# Residue replacements in an antibody Fv against the DisA DAC domain

The target is the DAC domain of the DNA integrity scanning protein DisA from Clostridium botulinum.

Target sequence: DKELMNILKIMAPGTPLREGLENILRAKTGGLLILGDSDQILKLVDGGFKINSEYSPSYVYELAKMDGSIVLSSDLKKILCANAQLIPDSSIPTFETGTRHRTADRVAKQTGAIVIAISQRRNIITVYKGGIKYVLRDS

Starting Fv, numbered sequentially along each chain: VH: QVQLVQSGAEVKKPGASVKVSCKASGYTFTRYLMHWVRQAPGQGLEWMGYIYPGNGNTKYNEKFRGKATMTSDTSASTAYMELSSLRSDDTAVYYCARTSGGVIAMAYWGQGTTVTVSS VL: DIVMTQSPSTLSASVGDRVTITCKASQDINNNLAWYQQKPGKAPKLLISDASTLQSGVPSRFSGSGSGTEFTLTISSLQPDDFATYFCQQYNLLLSTFGQGTKLEIK

This is the structural model for those sequences.
Amino acid sequence: DKELMNILKIMAPGTPLREGLENILRAKTGGLLILGDSDQILKLVDGGFKINSEYSPSYVYELAKMDGSIVLSSDLKKILCANAQLIPDSSIPTFETGTRHRTADRVAKQTGAIVIAISQRRNIITVYKGGIKYVLRDS
Amino acid sequence: QVQLVQSGAEVKKPGASVKVSCKASGYTFTRYLMHWVRQAPGQGLEWMGYIYPGNGNTKYNEKFRGKATMTSDTSASTAYMELSSLRSDDTAVYYCARTSGGVIAMAYWGQGTTVTVSS
Amino acid sequence: DIVMTQSPSTLSASVGDRVTITCKASQDINNNLAWYQQKPGKAPKLLISDASTLQSGVPSRFSGSGSGTEFTLTISSLQPDDFATYFCQQYNLLLSTFGQGTKLEIK
């Protein structure tokens, strides 16, 4: 599937994005990241810290410690904000059980953006886009 | 409306410790970073670190790791910075400062607390 | 560890002069730079954030420019109230570093 392959490409081992996600996972802080800066995405974002800084794996690791979500620019070159609350339409169905993963699934369905949820308890990284869910194992 | 009020001046002997307070008002204390900055007599500004009162997370300038301890009391909307094993070169004015509505720049400053370390 | 270098360390000028203070970063910080004014015995006052954004209540004679590694603070027509020490601050990585300061003195 083209869409799945594109998702896997941007998260391939060795990419700066994958390095950042694995740093967050090893830190056991959990995380919630949205990839994209369209108006539809930004309308769901409430509060947080404006960052507007170049993406780096170590910086995203530090920002994940602040709770809330991290918003990356569509080209993945910048961290736009951190500590942001995501407020998706609650009527959008999801079968996920944890608040972070339910939010991620709803935001991805509502906006079409790639949303990444990192579970410290389960030691997994889950990627959502529209109705597609993909679990990254080898972490 | 945002106001940061710090505790009063302290005079301490070498080897003692001191705890400076910064009481915040006019905003939601747990939603913003609180920075600590020192200024030795006749010197420039030196960033010491921050605390995020929302979950207690801290980040220190490596120069101050082990020397400074930053904490907060969310029920009192108060941030604290404690210096241990004081030396004469710890004599300085210590400021708390809050960021500007999501921008990291420090828009709101306390009045400063002078700590003097002398024998 | 991003080092911020200000120049000059001391600047003598007269009322009405145009003055420029420069800040150089040891690596690219995009526009994550602020300028502060500090008078003796007082806390610093934020003048400019994000390299060029003038803070509310700050006179329009103050302006900031630059990106990447070189930044300037300009006062277009110096006033008596402007004699103070000026600091730049980078905040590119949540870690903050201040320049050493520039003392602006009356000639």

All structures and outcomes here are computed predictions, and none has been tested experimentally.

## Heavy Y52L

Heavy Y52, in CDR-H2, rests against target F49 and M66 and hydrogen-bonds to target N83. Is binding impaired by Y52L?

No, it is predicted to be preserved. Leucine keeps only the M66 contact, and light N31 and N32 lose hydrogen bonds to target N52. The tyrosine's ring and hydroxyl appear dispensable, but with nothing gained, the starting design stays.

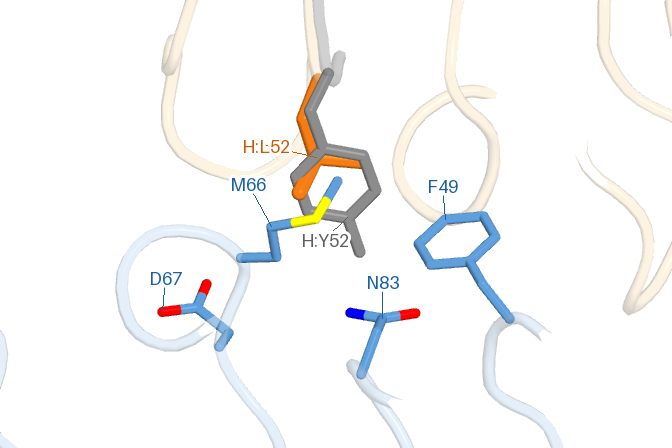
Heavy Y52L, with the old side chain in gray, the new one in orange, and target F49, M66, D67 and N83 in blue. These views use one predicted model apiece and draw its polar contacts as dashes; the text follows the consensus of the predictions, so the two can differ.

## Light N31D

Light N31, in CDR-L1, hydrogen-bonds to target N52. Does N31D make a better or a worse binder?

A better one, by prediction. Aspartate keeps that bond and adds a salt bridge to target K50, while light N30 gains a hydrogen bond to target K78. The likely benefit is a negative charge beside a lysine, with little change in shape. The replacement is carried forward.

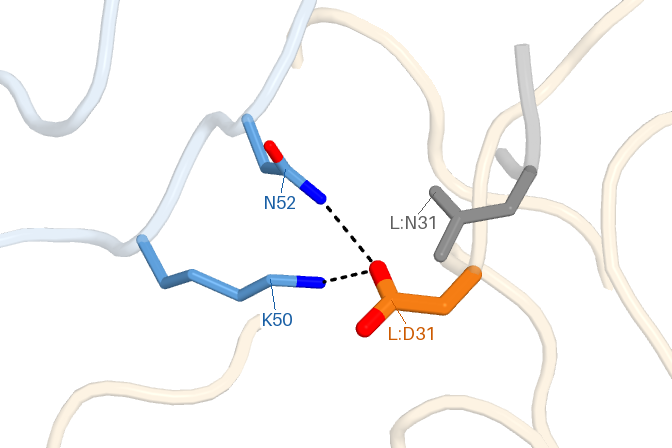
Light N31D with target K50 and N52.

## Heavy G101A

Heavy G101, in CDR-H3, only grazes target G48. Does the G101A variant lose affinity?

No, predicted affinity is preserved. Alanine finds no lasting contact, so its methyl group seems to be merely tolerated. In CDR-H2, heavy Y52 and N57 gain contacts while heavy Y50 leaves target M66. Glycine stays.

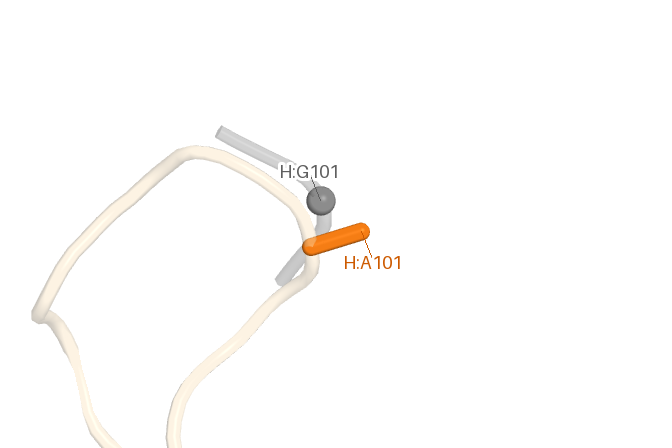
Heavy G101A, with no target residue near enough to be drawn.

## Heavy G102R

Heavy G102, in CDR-H3, shares a backbone-to-backbone hydrogen bond with target K50. Does G102R favour or disfavour binding?

It strongly favours predicted binding. Arginine retains the backbone bond, lies against target G47 and G48, and hydrogen-bonds to the G47 backbone. Light L93 also gains a backbone hydrogen bond to target S53, and light L95 meets target Y59. Glycines leave their backbone accessible, so a long side chain probably helps by covering this target loop. G102R joins light N31D in the best design so far.

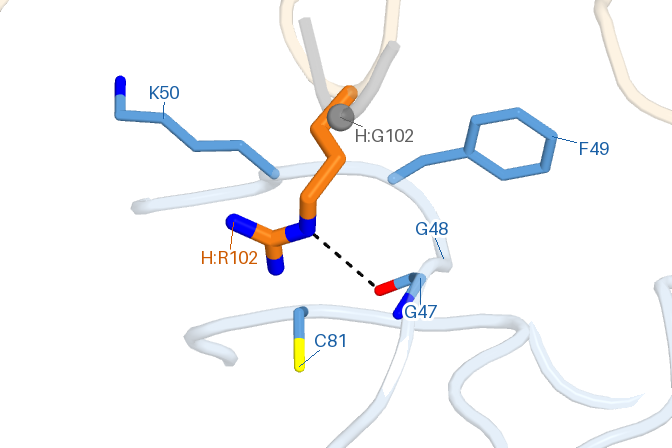
Heavy G102R with target G47, G48, F49, K50 and C81.

## Light L95T

Light L95, in CDR-L3, now leans on target Y59. Is binding impaired by L95T?

No, modelled binding holds. The shorter, more polar threonine has no stable target contact, and light N32 and L93 lose hydrogen bonds to target S53. Gains elsewhere, including light N32 bonding to target K50, may compensate. The replacement is not kept.

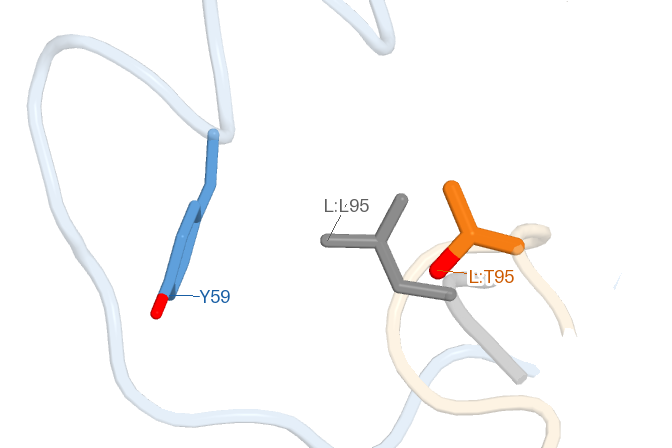
Light L95T with target Y59.

## Heavy Y52L on the updated design

With light N31D and heavy G102R in place, heavy Y52 touches target F49 and M66. Does Y52L now give a better or a worse binder?

Neither; the prediction stays comparable. Leucine reaches both residues this time, though heavy R102 slips off target G47. Both leucine designs suggest that hydrophobic bulk is enough here, without an aromatic ring. Tyrosine remains.

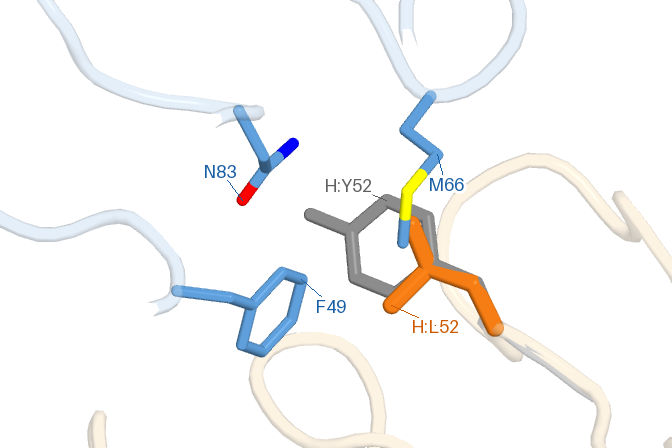
Heavy Y52L with target F49, M66 and N83.

## Light L95M

Light L95 lies against the ring of target Y59. Does the L95M variant lose affinity?

No, computed affinity is about the same. Although hydrophobic, the flexible methionine does not settle on the target, and heavy R102 loses its hydrogen bond to target G47. As with threonine, giving up the leucine's contact seems to cost little. Methionine is not adopted.

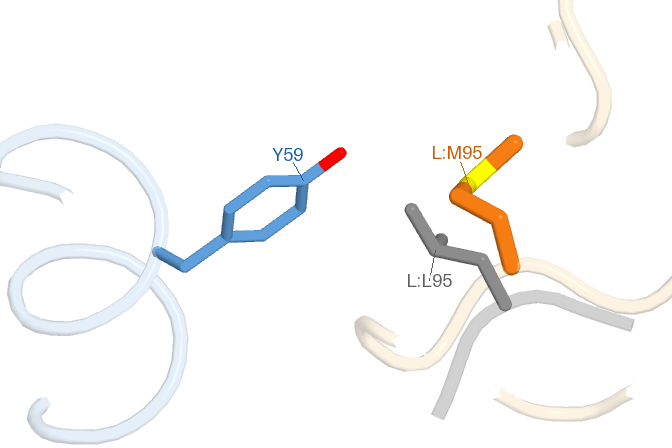
Light L95M with target Y59.

## Heavy L33E

Heavy L33, in CDR-H1, sits against target F49. Does L33E favour or disfavour binding?

It strongly disfavours predicted binding. The Fv can no longer be placed reliably on the target, so no new contacts can be trusted. A plausible cause is the cost of stripping water from a carboxylate and burying it beside a phenyl ring. Leucine stays.

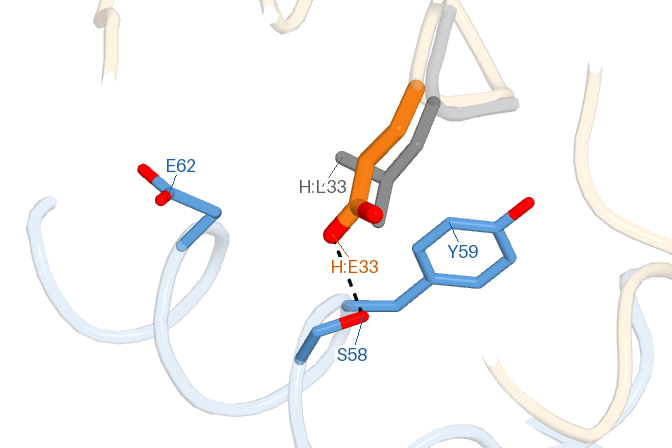
Heavy L33E, with the previous binder overlaid on the new pose and target S58, Y59 and E62 drawn.

## Heavy L33I

Heavy L33 makes a nonpolar contact with target F49. Is binding impaired by L33I?

No, it is expected to be preserved. Isoleucine touches target F49 and M66. Set beside the glutamate result, this suggests that hydrophobic character matters more here than where the side chain branches. The best design so far is unchanged.

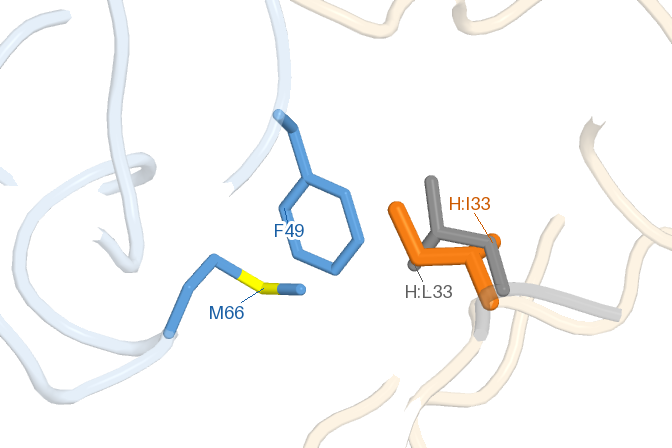
Heavy L33I with target F49 and M66.

## Light L93W

Light L93, in CDR-L3, contacts target S53 and Y59 and hydrogen-bonds to both through its backbone. Does L93W make a better or a worse binder?

A slightly better one, as modelled. Tryptophan still touches both residues and keeps the bond to S53, though not the one to Y59. It also lies against target E54 and hydrogen-bonds to its backbone, while light N32 gains a bond to target K50. The broad indole probably helps by extending the interface along this strand. The replacement is carried forward.

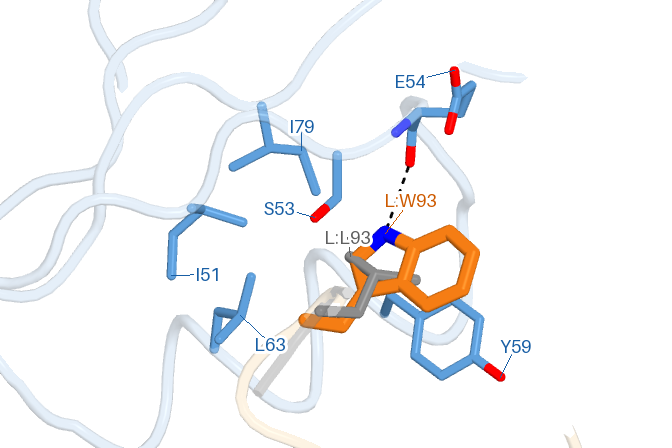
Light L93W with target I51, S53, E54, Y59, L63 and I79.

## Heavy K59Y

Heavy K59, in CDR-H2, forms a salt bridge with target E62. Does the K59Y variant lose affinity?

No, predicted affinity is maintained. Tyrosine rests against E62 without pairing charges, and heavy N55 trades its hydrogen bond to target D67 for simple contact. The salt bridge appears replaceable, perhaps because the ring's packing makes up for it. Lysine is retained.

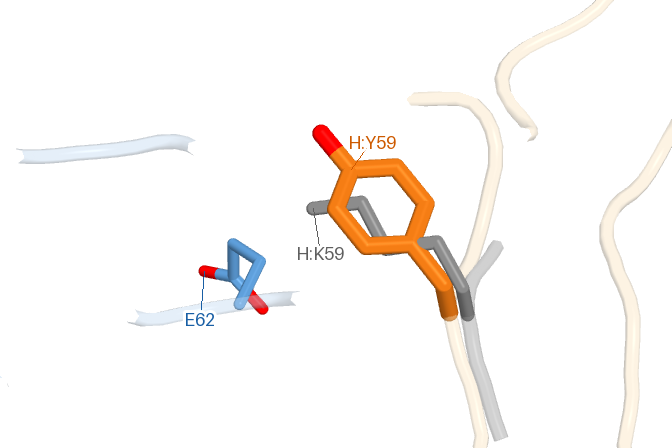
Heavy K59Y with target E62.

## Light N32F

Light N32, in CDR-L1, hydrogen-bonds to target K50 and S53 and to the backbone of target I51 and N52. Does N32F favour or disfavour binding?

It disfavours modelled binding by a wide margin. Phenylalanine touches K50 and I51, but the hydrogen bonds are gone. Heavy Y52 also comes away from target F49, and light N30 no longer rests on target N52. The small amide probably satisfies polar groups that a bulky ring can only cover. Asparagine stays.

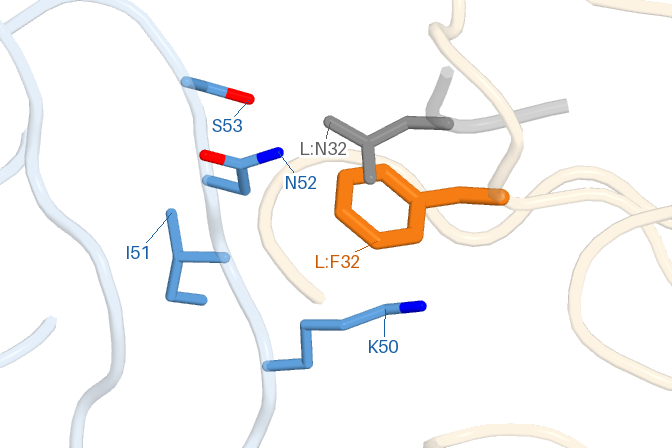
Light N32F with target K50, I51, N52 and S53.

## Heavy R102F

Heavy R102 touches target G47, hydrogen-bonds to its backbone, and pairs backbone to backbone with target K50. Is binding impaired by R102F?

No, it is predicted to be preserved. Phenylalanine keeps the backbone pairing and exchanges G47 for packing against target G48, F49, K50 and C81. The earlier gain over glycine therefore seems to depend on a large side chain covering this patch, with no need for positive charge. Arginine remains.

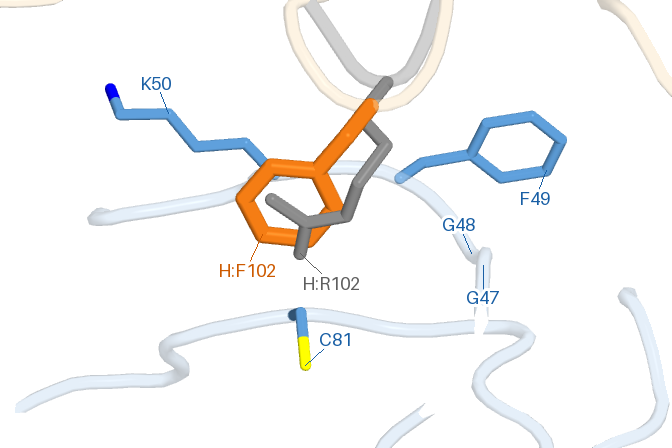
Heavy R102F with target G47, G48, F49, K50 and C81.

## Light W93S

Light W93 spans target S53, E54 and Y59, with hydrogen bonds to S53 and the E54 backbone. Does W93S make a better or a worse binder?

A slightly worse one, by prediction. Serine bonds to S53 and touches Y59 but misses E54, and light N32 loses its bonds to target K50 and S53. Leucine also fell short of E54, which supports a modest benefit from tryptophan's reach. Tryptophan is kept.

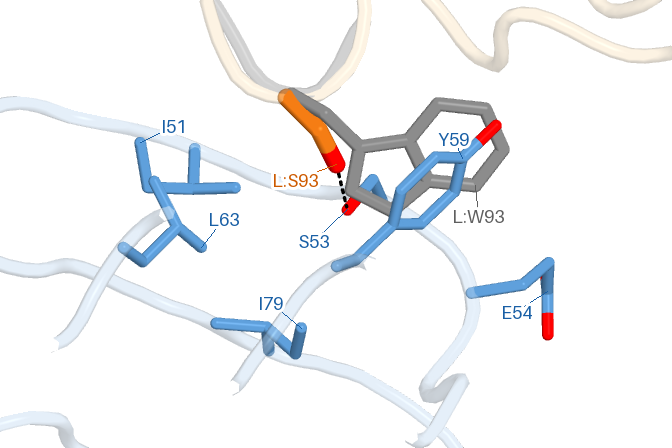
Light W93S with target I51, S53, E54, Y59, L63 and I79.

## Light L95R

Light L95 has target Y59 as its partner. Does the L95R variant lose affinity?

No, computed affinity is preserved. Arginine maintains that contact and adds a salt bridge to target E62, which may bring little because heavy K59 already pairs with that glutamate. With threonine, methionine and arginine all comparable to leucine, the position looks permissive. The replacement is not carried forward.

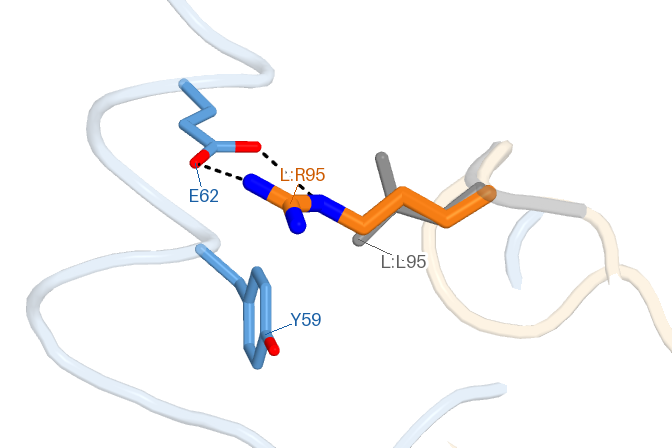
Light L95R with target Y59 and E62.

## Light N30D

Light N30, in CDR-L1, touches target N52 and hydrogen-bonds to its backbone and to target K78. Does N30D favour or disfavour binding?

It is predicted to do neither. Aspartate hydrogen-bonds to N52 and forms a salt bridge with K78, while light N32 loses its bond to target K50. These changes may cancel, and unlike light N31D, this replacement reaches no new partner. Asparagine stays.

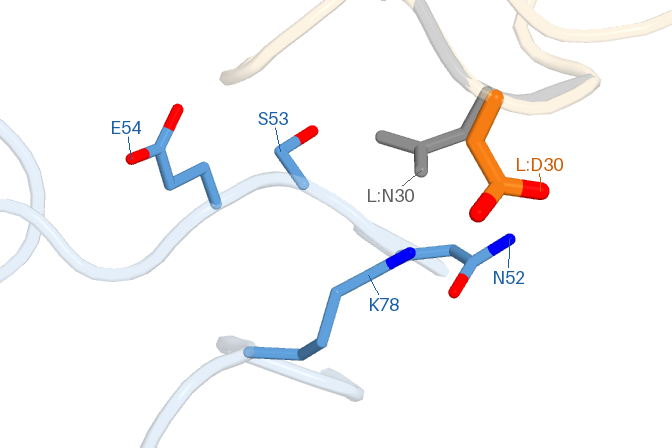
Light N30D with target N52, S53, E54 and K78.

## Heavy G101K

In the best design so far, heavy G101 just brushes target F49. Is binding impaired by G101K?

Yes, predicted binding is impaired. Lysine lies against target G48 and F49, hydrogen-bonds to target N83, and pairs backbone to backbone with target K50. However, heavy R102 loses its hold on target G47, and heavy Y50 leaves target M66. Since alanine is tolerated, the long, charged side chain may crowd the loop or be costly to bury. The contacts alone do not settle this, as other designs lose the same ones harmlessly. Glycine is retained.

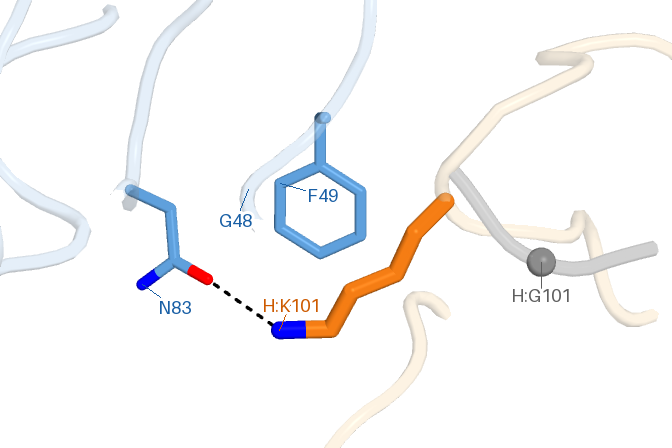
Heavy G101K with target G48, F49 and N83.

## Heavy G102R with light N31D/L93W

Which design comes out best overall?

The one combining heavy G102R with light N31D/L93W. It is predicted to bind far better than the starting Fv, and its interface is modelled with confidence.

Final sequence: VH: QVQLVQSGAEVKKPGASVKVSCKASGYTFTRYLMHWVRQAPGQGLEWMGYIYPGNGNTKYNEKFRGKATMTSDTSASTAYMELSSLRSDDTAVYYCARTSGRVIAMAYWGQGTTVTVSS VL: DIVMTQSPSTLSASVGDRVTITCKASQDINDNLAWYQQKPGKAPKLLISDASTLQSGVPSRFSGSGSGTEFTLTISSLQPDDFATYFCQQYNWLLSTFGQGTKLEIK

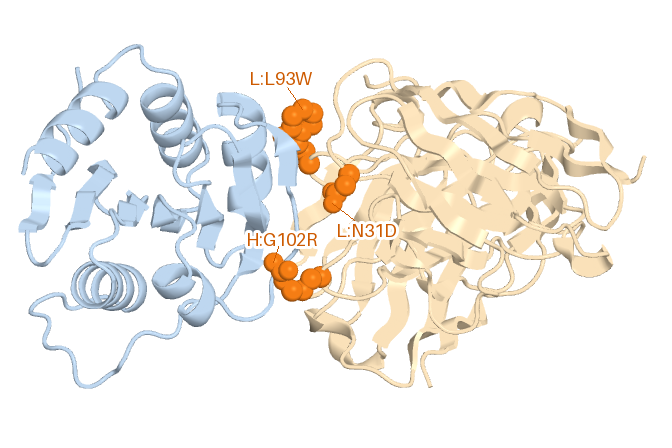
The whole final complex, with the target in pale blue, the binder in pale orange, and the side chains of heavy G102R and light N31D/L93W as orange spheres.

## What does this target want from a binder?

The predictions favour hydrophobic side chains over target F49 and M66, a patch covered by heavy L33, Y50, Y52 and I104 and light L94. Leucine or isoleucine serves at heavy 33, and tyrosine or leucine at heavy 52. Next to this patch, heavy 102 does best with a large side chain, arginine or phenylalanine, while its backbone bonds to target K50.

Along target K50 to S53, they favour polar partners: aspartate at light 31, joining light D50 around the lysine, and asparagine at light 32 to bond with side chains and backbone. Tryptophan at light 93 adds a little, probably by reaching target E54.

The replacements to avoid are an acidic residue at heavy 33, a bulky nonpolar ring at light 32, and lysine at heavy 101, where glycine or alanine fits. Light 30, light 95 and heavy 59 accept the alternatives tried without benefit, even where a salt bridge forms, so an added contact does not by itself mean stronger predicted binding.